Nanobody Recognition of a Helical Surface on a Sediminicola Histidine Kinase

Helical surfaces pose a mixed chemical problem, and this one is typical. The target is a histidine kinase from Sediminicola, or perhaps one domain of it. Its binding site is built from neighboring helices. Greasy side chains (L13, L20, F24, L27, I28, F64 and L75) offer a binder something to bury, but charged and polar groups surround them: K23, K59, K61, R72 and R76 are basic, E12 and E31 are acidic, and Y9, N63, Q68, Y71 and Q82 can hydrogen-bond. A binder must cover the greasy patches without leaving the polar groups unsatisfied.

Target sequence: MKEVPHLNYIRELSGGDEVLEKKFIALIKNEFPIEKEIYLENLEDKKYKDTRQMVQKLKPKLNFLGLQEGYRLALRYEEDLQYEDPKLQKEFLEILERIESYINTL

The binder is a nanobody, a single antibody domain that makes contact mainly through three loops, CDR1, CDR2 and CDR3. Numbering runs sequentially along each chain.

Starting nanobody: QVQLVESGGGLVQAGGSLRLSCAASRSDVFIITMGWYRQAPGKQRELVADISFFGIANYADSVKGRFTIARDNAKNTAYLQMNSLKPEDTAVYYCNAEIIGDSFDELWGQGTQVTVSS

Backbone model:
Amino acid sequence: MKEVPHLNYIRELSGGDEVLEKKFIALIKNEFPIEKEIYLENLEDKKYKDTRQMVQKLKPKLNFLGLQEGYRLALRYEEDLQYEDPKLQKEFLEILERIESYINTL
Amino acid sequence: QVQLVESGGGLVQAGGSLRLSCAASRSDVFIITMGWYRQAPGKQRELVADISFFGIANYADSVKGRFTIARDNAKNTAYLQMNSLKPEDTAVYYCNAEIIGDSFDELWGQGTQVTVSS
């Protein structure tokens, strides 16, 4: 079963404060596309240390959007990239594309 | 400013236990994830365990079954119970928090030495 992004964690963390909820959504919408672009450039250039750093920046957004399995995958991917092994790149990209599609509807 | 205050390290014999604590100061920031990384001399910093605001925990394979992470959201505090300690657990343990305020950001503690004698 594929995990889908959602706002339940953002809403619970914001405690029903709509202004705060909109701030959190805006932060994701502002940061995620830039981080995804840099991640892809670093991966294409096989700069695995820099790629790993971008996975670290993207990782909190997976938790924030409720992607628990995606977060665990990001932890494994970080470890693999430490040894210059990008074997999880396809799976991670699929997660990033699901996030991108979702945040564009918000 | 949010700061991380660490406690609980020290010297212990193999097979013993230690409990680490990490408390975040109160502020306008929200803490998504708290956890510990460790670094032995000459090695890279590695994840030990982390726990989300909602209580979902992740552990390094090397500590599963021996270490337990817990979080008290009311106190902005995480706890790492370390049982069945081995000499290879010897390292500086760094508390880490993923936060959101004006942006997504990350905080690190100053580190706590854990030494496990054989």

In the starting model, F30 and I32 of CDR1 covered target residues L13, L20, F24 and F64. CDR2 supplied D50, F53, F54, I56 and N58, which met Y71, L13, Y9, E12, Q68, R72 and L75. In CDR3, I100 and F104 filled the greasy center, while E98 and D102 formed salt bridges with K59 and K23. Both the structures and the outcomes described here were computed; nothing was measured. Each mutant was compared with the incumbent, the best design so far, and replaced it only if its predicted binding improved.

The first mutant carried the change S52N, in CDR2. Predicted binding was improved, and S52N entered the incumbent. S52 had made no steady contact with the target. N52 lay against Y9 and hydrogen-bonded to N63 and Q68, while the binder's I32 and F53 gained backbone hydrogen bonds to Y9. T33 lost its hydrogen bond to N63, and F104 its backbone bond to E31. A likely reason for the net gain is that the amide of asparagine, longer than serine's hydroxyl, suits a polar patch.

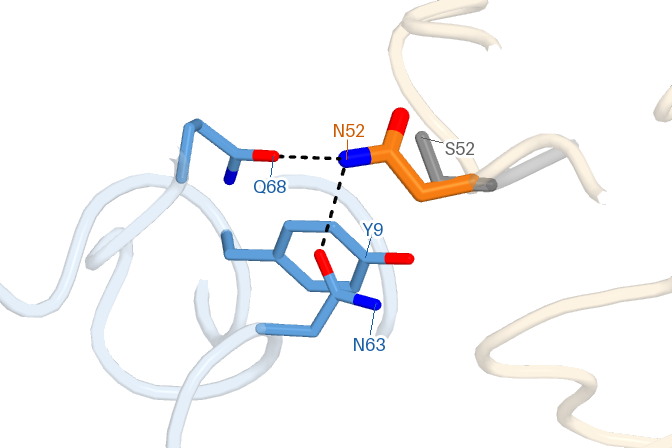
Close-up of S52N, old side chain gray and new one orange, with target residues Y9, N63 and Q68 in blue. In every panel, a dashed line is a polar contact in that particular model; a bond that most other predictions lack is treated as absent in the text.

Next came F30H, in CDR1. Predicted binding was about unchanged, so F30 stayed. The phenylalanine had rested on L13, L20 and F24 of the target, and the histidine rested on the same three. Histidine is also a flat aromatic ring, which probably explains why it could stand in here, though it is more polar.

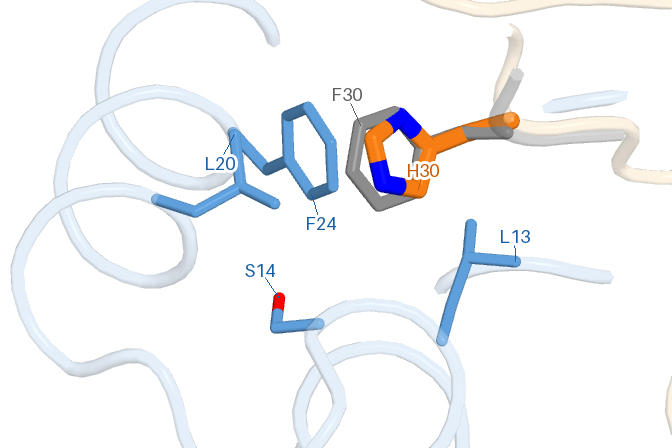
Close-up of F30H, with target residues L13, S14, L20 and F24.

The following mutant combined two CDR2 changes, F53Y and N58L. Its predicted binding was reduced. Y53 kept every contact of F53: the backbone hydrogen bond to Y9 and the packing against Y9, E12 and L13. At position 58, the asparagine had hydrogen-bonded to R72 and touched L75; the leucine leaned on Y71 and R72 without a hydrogen bond. N52 also lost its bond to Q68. The loss of a polar partner for R72 may have contributed, but the two changes were not separated.

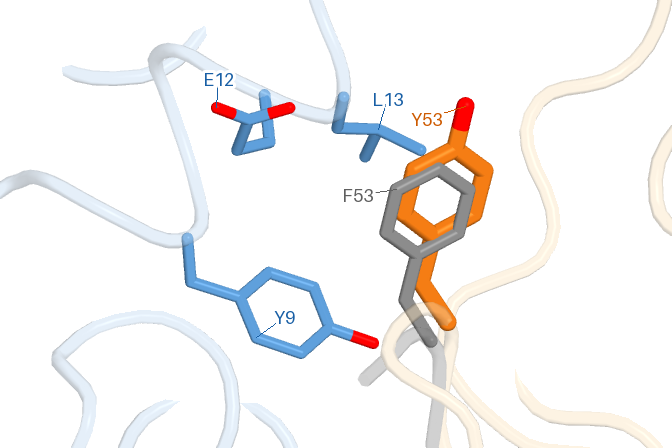
Close-up of F53Y, with target residues Y9, E12 and L13.

T33L, in CDR1, was tried next. Predicted binding was improved, and the incumbent now carried S52N and T33L. In the previous incumbent, T33 had made only slight contact with N63 and Y71. L33 settled against P60, N63 and Y71, and F104 regained its backbone hydrogen bond to E31. There were costs: I32 lost its contacts with Y9, and Q44 its hydrogen bond to Q82. The larger, greasier side chain probably filled space that threonine had left underused.

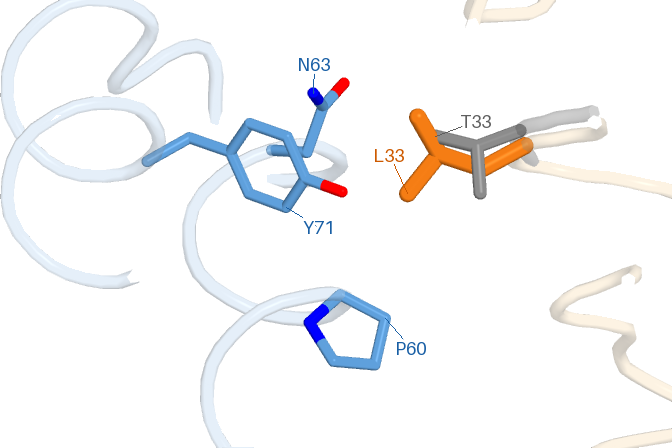
Close-up of T33L, with target residues P60, N63 and Y71.

The change F53A then cut a large CDR2 side chain down to a methyl group. Predicted binding was reduced. F53 had been packed against L13. A53 gave up that contact, but sat against Y9 and formed a backbone hydrogen bond to it. In this background, the new contacts with Y9 apparently did not repay the lost aromatic surface.

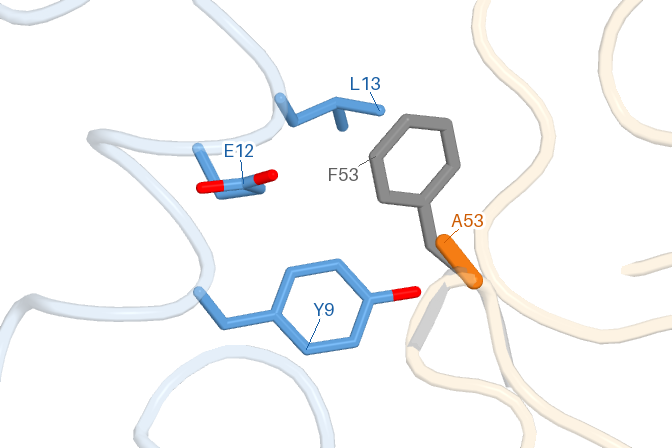
Close-up of F53A, with target residues Y9, E12 and L13.

D102L, in CDR3, replaced an acid with a greasy side chain. Predicted binding was greatly reduced. In the incumbent, D102 was only lightly in contact with K23 and L27, although it had formed a salt bridge with K23 in the starting model. L102 kept just a slight contact with L27. Elsewhere, I32 and F53 gained backbone hydrogen bonds to Y9, and Q44 one to Q82, so the contact list alone does not account for so large a drop. Losing a negative charge close to a lysine is the plainest candidate.

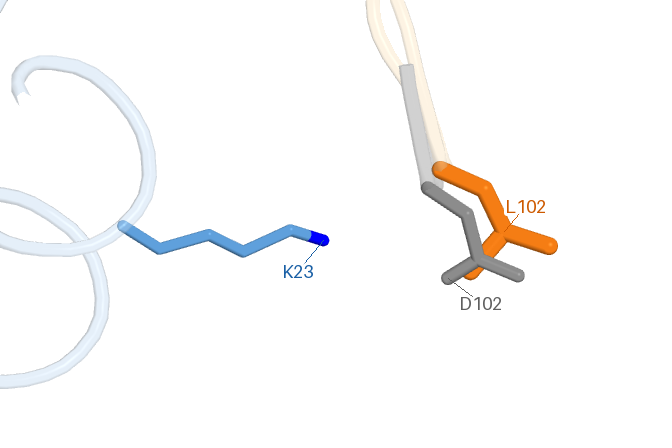
Close-up of D102L, with target residue K23.

D50N, in CDR2, exchanged an acid for its uncharged amide of nearly the same size. Predicted binding was greatly reduced. D50 had hydrogen-bonded to Y71 and lain against its ring; N50 had only a passing contact with Y71 and L75. E98 picked up a hydrogen bond to Y71, but L33 lost its packing on P60 and N63. The inference is that the tyrosine's hydroxyl is better served by a charged carboxylate than by a neutral amide.

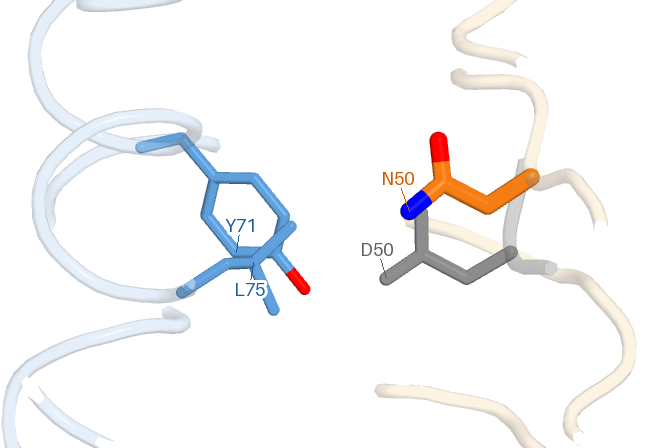
Close-up of D50N, with target residues Y71 and L75.

The next mutant paired F53A with G101L, in CDR3. Predicted binding was greatly reduced. As before, A53 exchanged L13 for Y9. The backbone of G101 had hydrogen-bonded to K23; L101 lost that bond and only grazed the lysine. L33 came away from P60 and N63, and N52 lost its bond to N63, while I32 gained contacts with Y9 and N63. F53A alone had cost less, so G101L probably added to the damage, perhaps because its bulk does not fit where glycine had sat. G101L was not tested by itself, however.

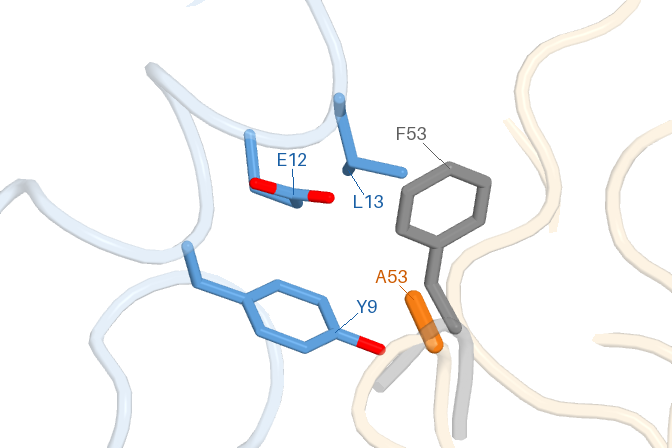
Close-up of F53A, with target residues Y9, E12 and L13.

F54L replaced an aromatic side chain in CDR2 with a smaller aliphatic one. Predicted binding was about unchanged, and F54 stayed. Both side chains rested on Y9 and E12. I32 and N52 gained contacts with Y9, without a clear net benefit. Leucine is still greasy enough, it seems, to cover this spot.

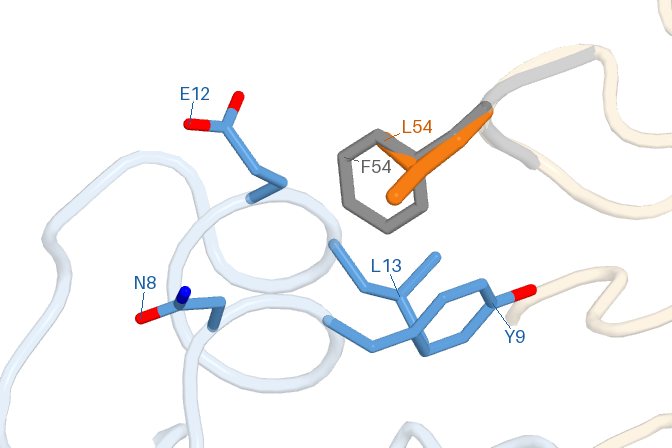
Close-up of F54L, with target residues N8, Y9, E12 and L13.

F30H returned in the next mutant, this time together with F53A. Predicted binding was reduced. H30 again covered L13, L20 and F24, and now its side chain also hydrogen-bonded to the backbone of L13. A53 once more left L13 for Y9, where I32 and N52 joined it, but F104 lost its backbone bond to E31. Since F30H alone had made little difference and F53A alone had been costly, the loss of aromatic surface at 53 is the likelier cause, though the pair does not prove it.

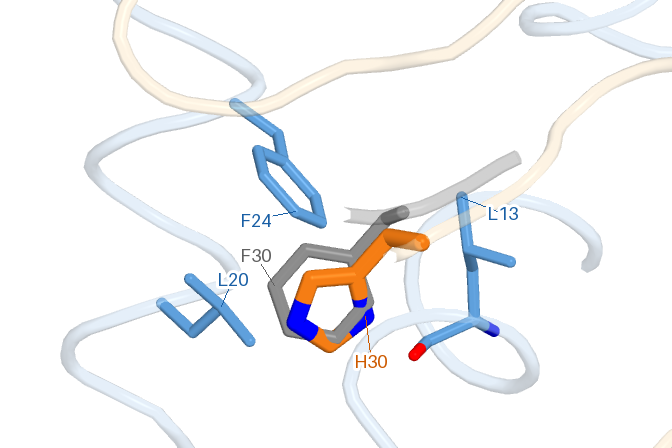
Close-up of F30H, with target residues L13, L20 and F24.

F104Y, in CDR3, added a single hydroxyl group to a central aromatic ring. Predicted binding was greatly reduced. F104 had been packed among L27, I28, E31, K61 and F64, with a backbone hydrogen bond to E31. For Y104 the modelling did not settle on a dependable pose, so its contacts cannot be compared. A plausible reason is that the added polar group is poorly tolerated in these largely greasy surroundings.

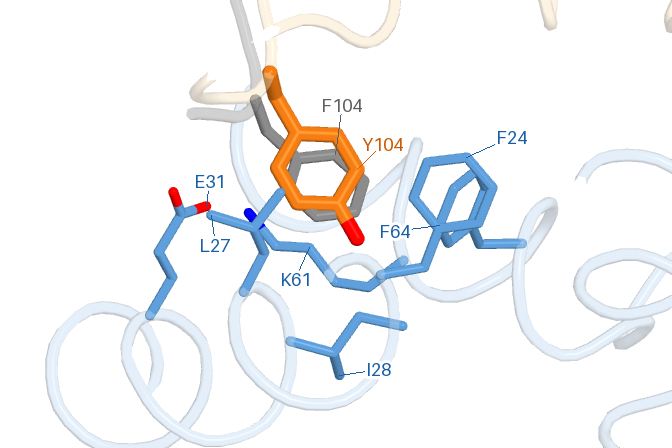
Close-up of F104Y, with target residues F24, L27, I28, E31, K61 and F64.

Another mutant joined F53A and F54L, shrinking two adjacent CDR2 side chains together. Predicted binding was improved, and the incumbent now carried S52N, T33L, F53A and F54L. A53 held Y9 through packing and a backbone hydrogen bond, L54 covered Y9 and E12, and I32 and N52 also met Y9. The contacts at 53 and 54 were the same as in the separate mutants, one of which had been worse and the other about equal, so they do not explain the gain. Perhaps the two smaller side chains fit together in a way that neither manages beside a phenylalanine. The credit belongs to the pair.

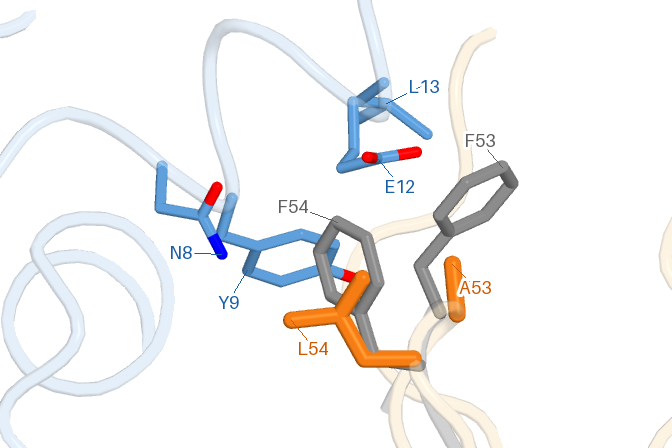
Close-up of F54L and F53A, with target residues N8, Y9, E12 and L13.

Two CDR1 changes followed together, F30G and L33R. Predicted binding was greatly reduced. F30 had covered L13, L20 and F24, and L33 had covered P60, N63 and Y71. With both replaced, the model gave no dependable pose and hence no new contacts to read. The mutant removed one greasy side chain and put a charge in place of another, and either could be to blame.

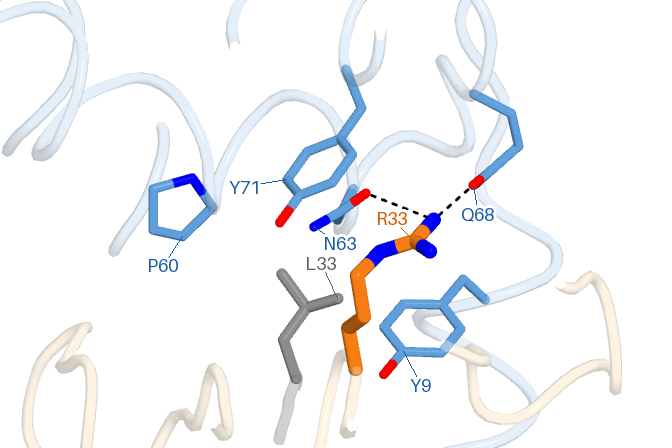
Close-up of L33R, with target residues Y9, P60, N63, Q68 and Y71.

D50S and E98F then removed two acids at once, one from CDR2 and one from CDR3. Predicted binding was greatly reduced. D50 had hydrogen-bonded to Y71, and E98 had formed a salt bridge with K59 beside P60. S50 reached nothing steadily, while F98 lay on P60 and F64. The whole nanobody shifted: F30 left L13 and F24, I32 lost its backbone bond to Y9 and moved onto F24, and L54 came to rest on G15. Losing both acidic partners probably loosened the original placement, but their shares cannot be told apart.

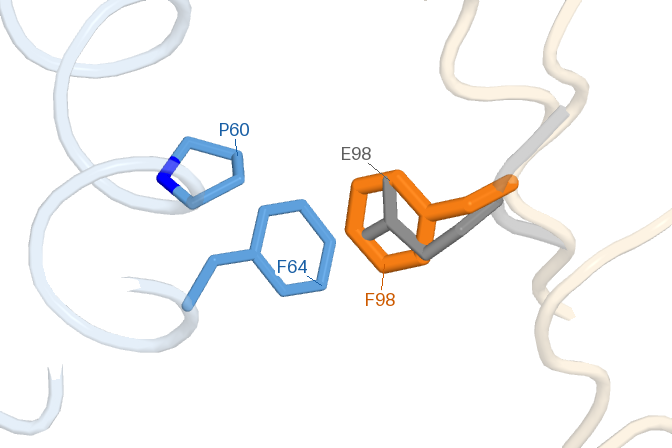
Close-up of E98F, the old binder laid onto the new pose, with target residues P60 and F64.

D50E kept the acid in CDR2 but made its side chain one carbon longer. Predicted binding was greatly reduced. E50 made no steady contact with the target, so the hydrogen bond to Y71 and the packing on its ring were gone. I32 lost its contacts with Y9, and L33 its contact with N63; I100 gained only L27. The charge was preserved, so length is the likely fault: this position seems to need a short acid.

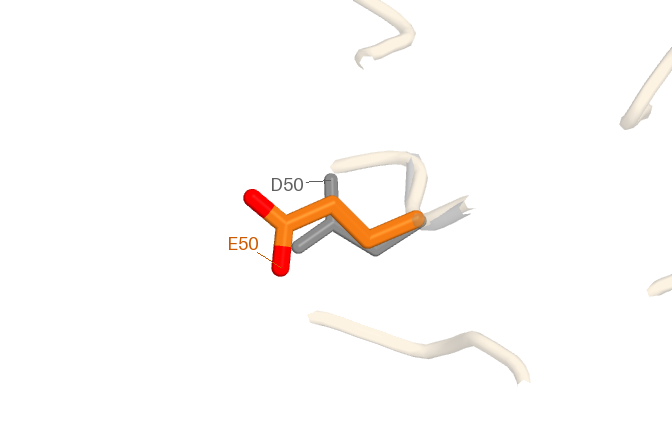
Close-up of D50E, the old binder laid onto the new pose, with no target residue close enough to be drawn.

F104Y was tried again, now beside L33, A53 and L54. Predicted binding was greatly reduced. F104 still had its place among L27, I28, E31, K61 and F64 and its backbone bond to E31, and Y104 again gave no dependable pose. The smaller CDR2 side chains had not made the extra hydroxyl acceptable, which fits the earlier inference about polarity.

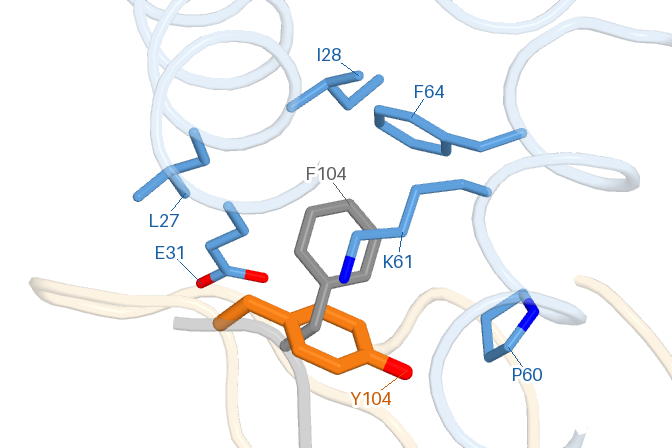
Close-up of F104Y, with target residues L27, I28, E31, P60, K61 and F64.

The next mutant combined I56F, in CDR2, with S103R, in CDR3. Predicted binding was about unchanged, and neither change was kept. F56 lay against Q68 as I56 had, and R103, like S103, made only slight contact with L27 and E31. Q44 gained contact with Y83, while N58 lost R72 and E98 lost its salt bridge with K59. Both sites probably sit where the target demands little, though one change could be masking the other.

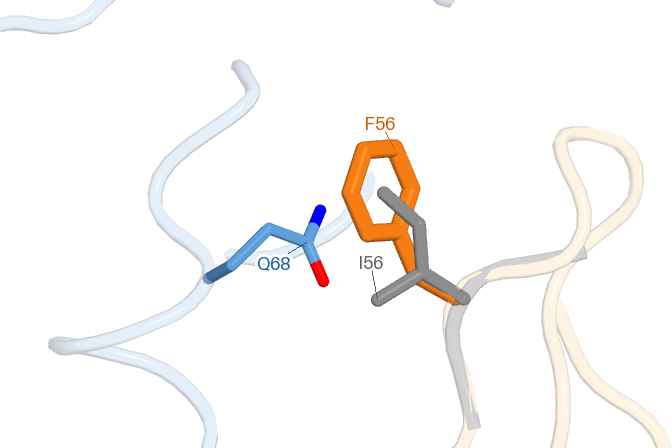
Close-up of I56F, with target residue Q68.

E106Y replaced an acid near the end of CDR3 with a large aromatic side chain. Predicted binding was greatly reduced. E106 had made no steady contact with the target, and Y106 only brushed Q56. Contacts around N63 were rearranged: L33 and N52 lost theirs, while I32 and E98 gained some. N58 also left Y71. These shifts are too modest to explain the size of the loss; the added bulk may have disturbed the loop, but that is a guess.

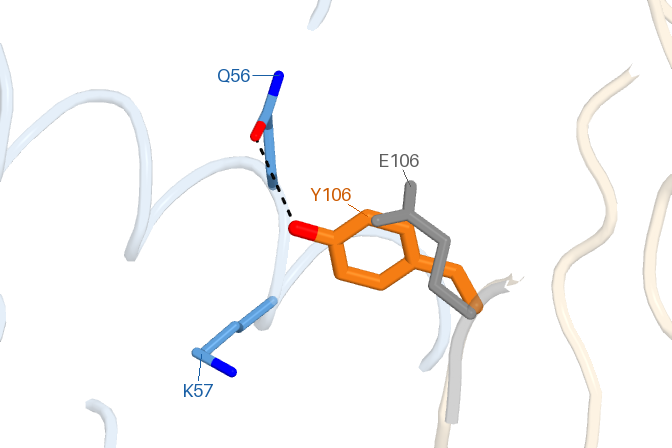
Close-up of E106Y, with target residues Q56 and K57.

That was the last mutant, so the incumbent with S52N, T33L, F53A and F54L was the overall best. Its predicted binding was far better than that of the starting nanobody, and its modelled interface was confident.

Final nanobody: QVQLVESGGGLVQAGGSLRLSCAASRSDVFIILMGWYRQAPGKQRELVADINALGIANYADSVKGRFTIARDNAKNTAYLQMNSLKPEDTAVYYCNAEIIGDSFDELWGQGTQVTVSS

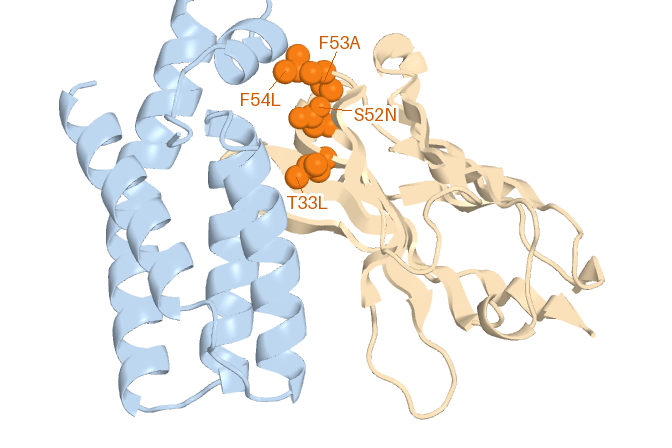
The whole final complex, target pale blue and binder pale orange, with the side chains that differ from the start as orange spheres.

What the predictions favor is a greasy core held in place by a few exact polar contacts. At position 104, near L27, I28 and F64, they favor phenylalanine; tyrosine failed in both backgrounds. Position 30, over L13, L20 and F24, accepts a flat ring, either phenylalanine or histidine. Position 33, beside P60, N63 and Y71, favors a greasy leucine over threonine, and arginine there is suspect, though it was tried only together with F30G.

Among the polar positions, 50 is the strictest. Aspartate meets Y71, while asparagine and glutamate both fared far worse, and serine did too in a double mutant. Position 52 favors asparagine, which can reach N63 and Y9. An acid at 102, near K23, is worth keeping, as is E106, even though the contacts do not show why. E98 pairs with K59, but its value is less certain: one mutant lost that salt bridge at no clear cost. N58 serves R72, and G101 offers its backbone to K23; leucine at either position came with a loss, each time alongside another change. D61 forms a modelled salt bridge with R76 that was never tested.

Positions 53 and 54, facing Y9, E12 and L13, are best designed as a pair. Alanine at 53 was costly beside F54 but favorable beside L54, so a side chain rejected in one setting may deserve another trial when its neighbor changes. The main things to avoid are added polarity at 104, any change to the length or charge of D50, and the loss of the acid at 102.